A nanobody against a Tat signal sequence domain protein from Salipiger

Target sequence: MRHQDAGALTGAPVPMCEPGGLVIGSGFVAGAGWAMELAHLAPGHMASLILLARDLYPHGALHDEAYARALLGYDRAREAPEVATGIAMLDAAALGFGYRRYVDMPETLRAGLRQEIPDCAFLARLRRELVTGLYGQPEACAAL

Starting nanobody (VHH): EVQLVESGGGLVQAGGSLRLSCVASGIAIRNHIIAWYRQPPGNERDWVATIFGSLLNYADSVKGRFTVSRDNAKNTLYLQMNSLEPEDTATYYCWDNNNDIWGQGTLVTVSS

Predicted structure:
Amino acid sequence: MRHQDAGALTGAPVPMCEPGGLVIGSGFVAGAGWAMELAHLAPGHMASLILLARDLYPHGALHDEAYARALLGYDRAREAPEVATGIAMLDAAALGFGYRRYVDMPETLRAGLRQEIPDCAFLARLRRELVTGLYGQPEACAAL
Amino acid sequence: EVQLVESGGGLVQAGGSLRLSCVASGIAIRNHIIAWYRQPPGNERDWVATIFGSLLNYADSVKGRFTVSRDNAKNTLYLQMNSLEPEDTATYYCWDNNNDIWGQGTLVTVSS
């Protein structure tokens, strides 16, 4: 049953499907068996960060929740605008290639784009933060 | 001042070929994300192809028929269009994604 077919619409936003099976809603991001409330990050930006983190550190044995935990340090008033700017830069570049967002691009185009972007301070910081946040988790060490 | 000027449009028979040029000034074209778009008569602009450094991408409708290339010395982007079909009839634009600047367009008409 679709929202429009249900008669009265609920007050909750319709969750959006993201690449990789993530779902976003008002103030949260979720996957199979987990959900995370966000205080400052737009849920779509966290979803984009999770894909980007997996692009940078591909570990098929790690669930998206482990990546989300590694990124939760960005869910602060100071960091959230910087994330928004970094994702907007990637999305603007994706638009140039015929995609609405970076996360909508095929993996090979995402890799090529990352290699061609000069002055990628956002990605450099993200790599540094992920080393600590991802590999400092006991589950990540056990799964690798 | 950033400018993009398209040329090379014209009338061509179905199955024919045409090469469009986009001459840039005010930027080094190799450093920008540059795209070709087209606007069929009475329709919205549709993305055709994009180049950034060595990275290329094409719309499915033109893959295998259209090729983008760049001449850095002339600061010029090319669109080689082969096996043209009447549905390729459109005004073709180049677009600088980084500055959000469009050229004036060049009309391509493909007759059956």

The target is a Tat (twin-arginine translocation) pathway signal sequence domain protein from Salipiger, or possibly one domain of it. Residues are numbered sequentially along each chain, without an antibody numbering scheme. All structures here are generated by a model, and all effects on binding are predicted from them rather than measured.

The site comprises two helical stretches of the target, one bearing Ala92, Ala93, Leu95, Gly96 and Phe97, the other Leu109, Gly112, Leu113 and Glu116, together with adjoining loop residues. It is largely nonpolar, with the backbone and Glu116 offering hydrogen bonds. The starting binder meets it with all three CDR loops and framework Trp47.

1. The change L56M, in the binder's CDR2, leaves predicted binding about the same. Leu56 only grazes target Leu109, and methionine brushes both Leu109 and Phe97 just as lightly. Exchanging similar nonpolar side chains at the rim probably matters little. The starting design is kept.

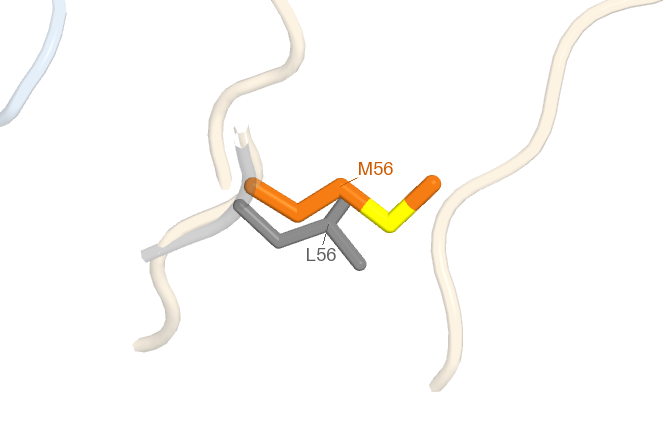
L56M, with no target residue near enough to draw; close-ups show the old side chain in gray, the new in orange and target residues in blue. Here and below, any dashes link polar atoms that lie close in one sampled model; the text goes by what most predictions agree on, which may be fewer bonds.

2. With W95L in CDR3, the candidate is about as likely to bind as the starting design, by the model. Binder Trp95 rests against target Leu95 and Gly96, whereas the smaller leucine finds no lasting contact. Binder Ile33 and Leu55 also lose their respective contacts with target Gly96 and Leu109. A new hydrogen bond from binder Trp47 to the Gly96 backbone may compensate. The change is not retained.

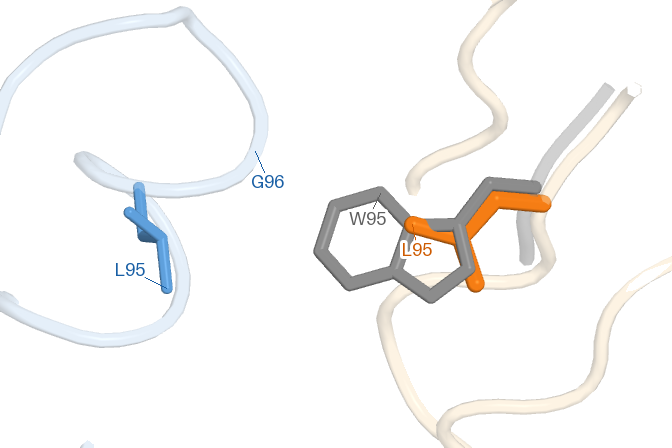
W95L beside target Leu95 and Gly96.

3. Combining F52M in CDR2 with N97H in CDR3 makes predicted binding far weaker. In the starting design, binder Phe52 lies against target Phe97, Leu113, Glu116 and Ile117, while binder Asn97 hydrogen-bonds to the target's Ala92 backbone and touches Gly96. The model cannot place this candidate reliably, so its contacts are unknown and neither change can be blamed alone. Both are dropped.

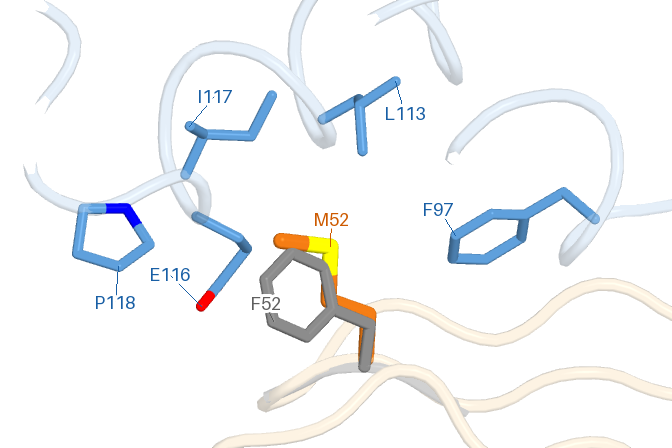
F52M laid onto the earlier design's pose, near target Phe97, Leu113, Glu116 and Ile117.

4. The CDR2 pair S54G and N57S makes no appreciable difference to predicted binding. Glycine lacks the hydroxyl with which Ser54 bonds to target Glu116, but reaches that residue through its backbone. Binder Ser57 keeps the asparagine's contacts with target Phe97 and Leu109 while losing its hydrogen bond to the Phe97 backbone, which suggests that this bond is dispensable. The starting design remains the best so far.

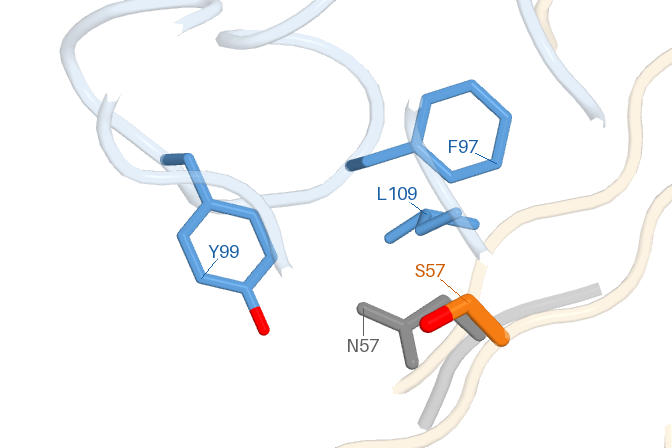
N57S with target Phe97, Tyr99 and Leu109.

5. A candidate carrying F52W and N57M, both in CDR2, is far less likely to bind, by the model. No dependable arrangement of the complex emerges. Tryptophan may be too large for the space that binder Phe52 fills against the two helices, and methionine cannot reproduce the amide hydrogen bonding of Asn57. The effects cannot be separated, and the pair is discarded.

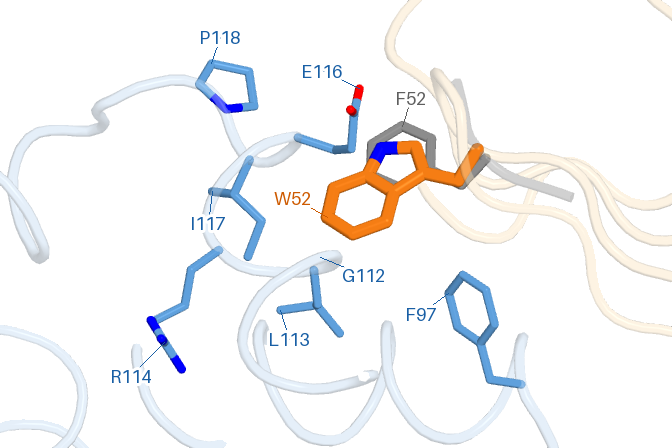
F52W among target residues including Phe97, Leu113, Glu116 and Ile117.

6. T50S, in CDR2, gives stronger predicted binding. Serine preserves the threonine's hydrogen bond to the backbone of target Gly96 and its contact with Phe97, but no longer presses against Gly96. Glycine lets a partner approach the main chain closely, so removing threonine's methyl group may relieve crowding while sparing the useful hydroxyl. This candidate becomes the best design so far.

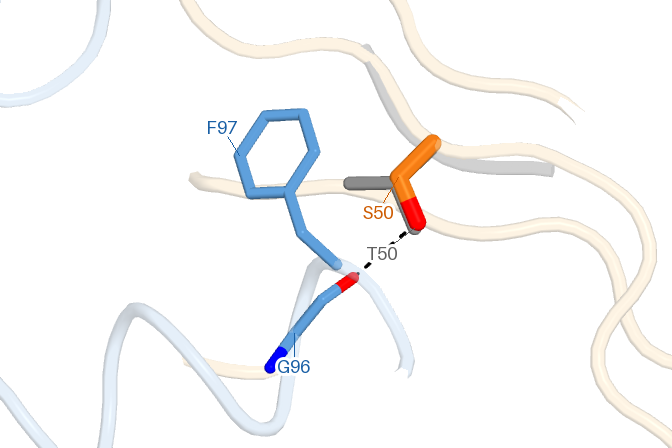
T50S next to target Gly96 and Phe97.

7. Adding N97H in CDR3 to the Ser50 design weakens predicted binding. Histidine retains the hydrogen bond to the target's Ala92 backbone and the contact with Gly96, and adds packing against Ala92. Binder Trp95, however, loses its contact with target Gly96. The rigid ring may fit only at a neighbor's expense, so an extra contact need not be a gain. Asn97 stays in the binder.

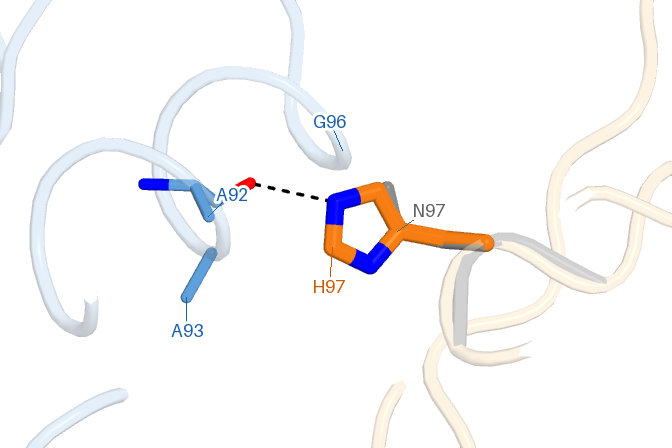
N97H with target Ala92, Ala93 and Gly96, the old binder laid onto the new pose.

8. Together, S54I and L55M in CDR2 make the nanobody less likely to bind, by the model. Ile54 keeps a backbone hydrogen bond to target Glu116 but forfeits the one from the serine hydroxyl. Met55 covers target Phe97, Leu109, Gly112 and Leu113, as leucine does, and also reaches Glu116. Surrounding a carboxylate with nonpolar groups is a plausible cost, although neither change is tested alone. Neither is kept.

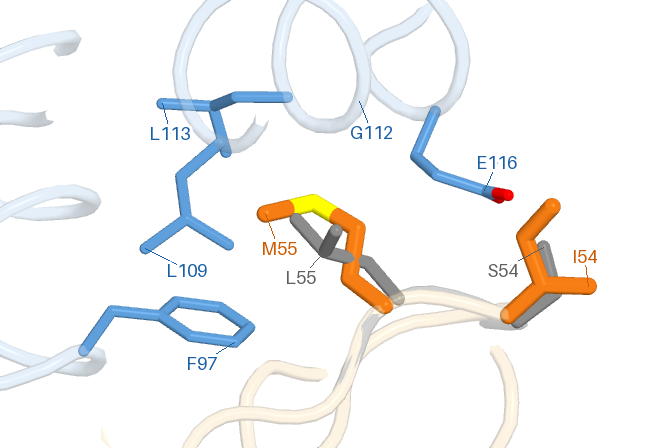
S54I and L55M with target Phe97, Leu109, Gly112, Leu113 and Glu116.

9. With L55G and L56E in CDR2, predicted binding is far weaker than for the best design so far. The candidate has no trustworthy placement, leaving only the old contacts to reason from. Glycine removes the side chain covering the target's nonpolar patch around Phe97, Leu109 and Leu113, and glutamate brings a charge to its edge. Either could be costly, and both leucines stay.

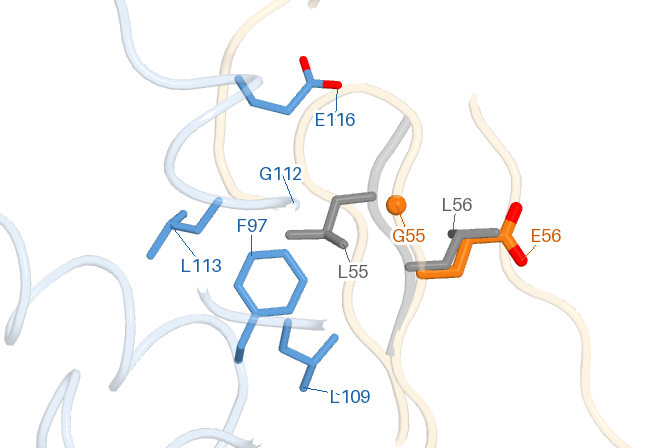
L55G and L56E laid onto the earlier design's pose, near target Phe97, Leu109 and Leu113.

10. The CDR2 change F52K leaves the modelled likelihood of binding essentially level. Lysine gives up the ring's contacts with target Leu113 and Ile117, still lies against Phe97 and Glu116, and adds a hydrogen bond to the Glu116 backbone. Its hydrocarbon stem and polar tip appear to make up for the lost ring. With no clear gain, the binder keeps Phe52.

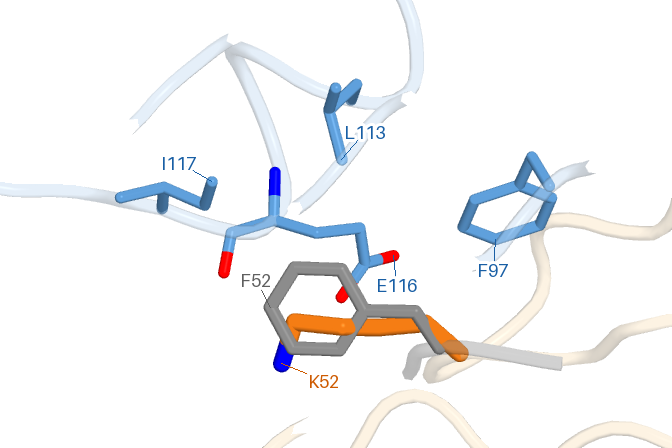
F52K with target Phe97, Leu113, Glu116 and Ile117.

11. In CDR1, I33M leads to weaker predicted binding. Methionine touches target Ala93, Gly96 and Phe97 just as isoleucine does, so these contacts do not explain the result. Elsewhere, binder Asn97 loses its contact with target Gly96, hinting that the longer, more flexible side chain disturbs the fit nearby. Ile33 is retained.

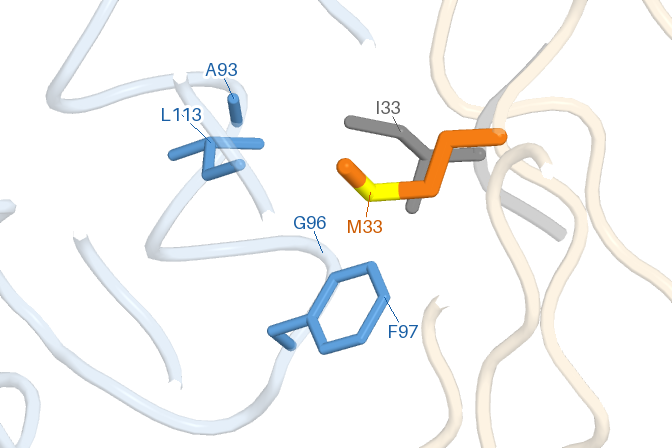
I33M with target Ala93, Gly96, Phe97 and Leu113.

12. I33Y, at the same position, yields a candidate far less likely to bind, by the model. Its position on the target is uncertain. Isoleucine sits against the small target residues Ala93 and Gly96, where the two proteins probably come too close to admit a tyrosine ring. The change is set aside.

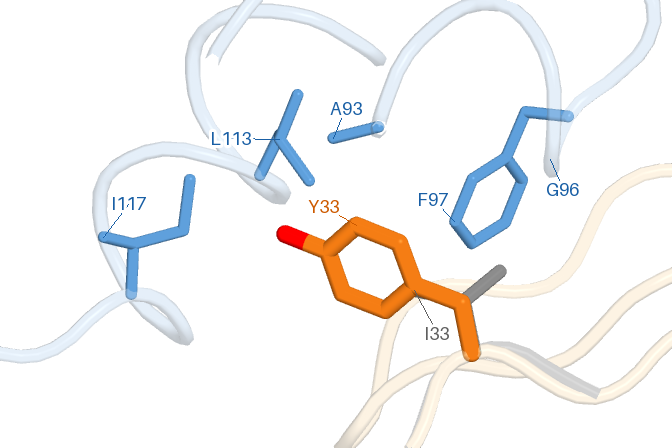
I33Y laid onto the earlier design's pose, near target Ala93, Gly96 and Phe97.

13. After N97F in CDR3, predicted binding is far weaker, and the model settles on no convincing complex. A phenyl group cannot replace the asparagine's hydrogen bond to target Ala92, and it brings rigid bulk close to the helix. Since histidine keeps that bond and still fares worse, ring shape is a likely part of the problem. The Ser50 design stands.

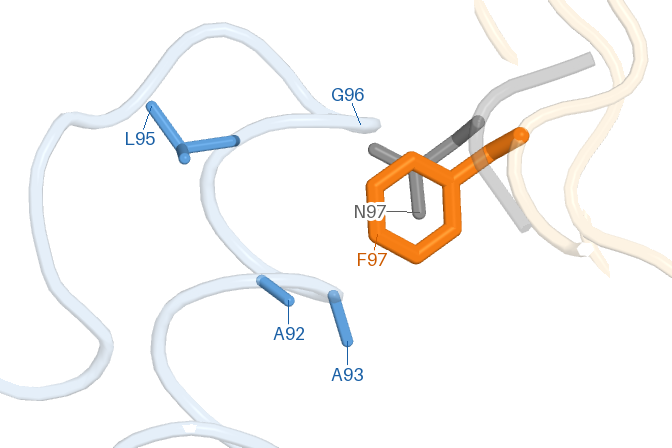
N97F beside target Ala92, Ala93, Leu95 and Gly96.

14. Pairing S50T in CDR2 with N97K in CDR3 makes binding far less likely, by the model. No reliable contacts can be read. The first change restores the less favored threonine by target Gly96, while the second replaces a neutral amide near target Ala92 with a long, charged side chain. Lysine may well add to the loss, but its share is not isolated. Both are rejected.

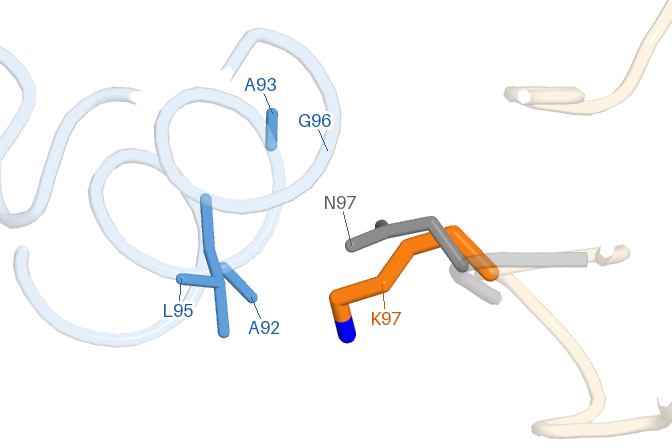
N97K beside target Ala92, Ala93, Leu95 and Gly96.

15. With N57G in CDR2 and N97Q in CDR3, predicted binding is stronger than for the best design so far. Binder Gly57 loses the hydrogen bond to the target's Phe97 backbone and only skims Phe97 and Leu109. Binder Gln97 still rests on target Gly96 but lacks the bond to Ala92. These losses do not explain the gain. Glycine may let CDR2 relax, or glutamine may sit more comfortably, but neither can be credited alone. Both are carried forward.

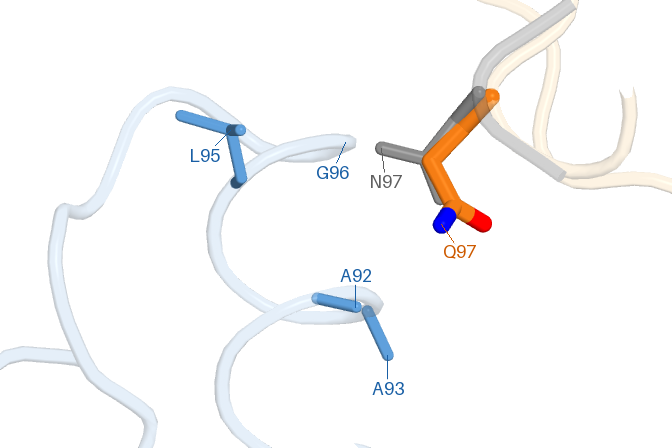
N97Q beside target Ala92, Ala93, Leu95 and Gly96.

The best design overall carries T50S, N57G and N97Q: EVQLVESGGGLVQAGGSLRLSCVASGIAIRNHIIAWYRQPPGNERDWVASIFGSLLGYADSVKGRFTVSRDNAKNTLYLQMNSLEPEDTATYYCWDQNNDIWGQGTLVTVSS

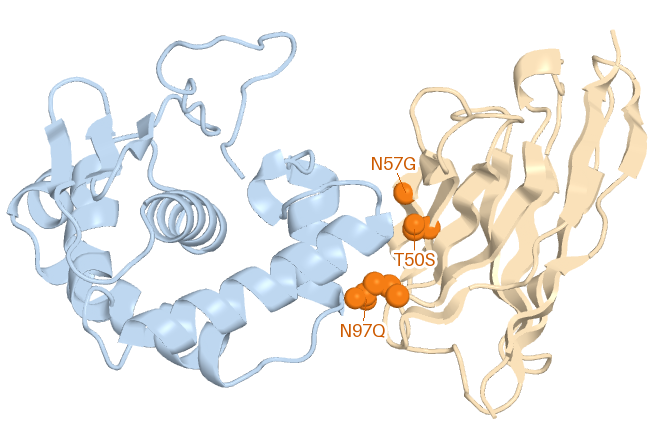
The final complex, with the target pale blue, the binder pale orange and side chains that differ from the start as orange spheres.

By the model, this design is far more likely to bind than the starting one, and its interface is predicted with moderate confidence. The binder's framework takes part, with Tyr37 hydrogen-bonded to the backbone of target Leu95, and Trp47 lying against target Phe97, Gly98 and Tyr99.

The predictions favor nonpolar cover around target Phe97 and the neighboring helix, supplied by binder Ile33, Trp47, Phe52 and Leu55. In the binder, they prefer isoleucine to methionine or tyrosine at 33, a small hydroxyl at 50, and a neutral amide at 97, best as glutamine paired with Gly57. Serine at 54 suits target Glu116, and glycine there is tolerated alongside Ser57. There is also latitude for lysine at binder position 52, methionine at 56 and leucine at 95.

The predictions argue most clearly against rings at binder positions 33 and 97, which face the target's small helical residues. Less certainly, because the evidence comes from paired changes, they disfavor methionine or tryptophan at 52, isoleucine at 54, removal of the Leu55 side chain, and glutamate at 56 or lysine at 97. On this surface, they appear to reward an uncrowded fit more than additional contacts.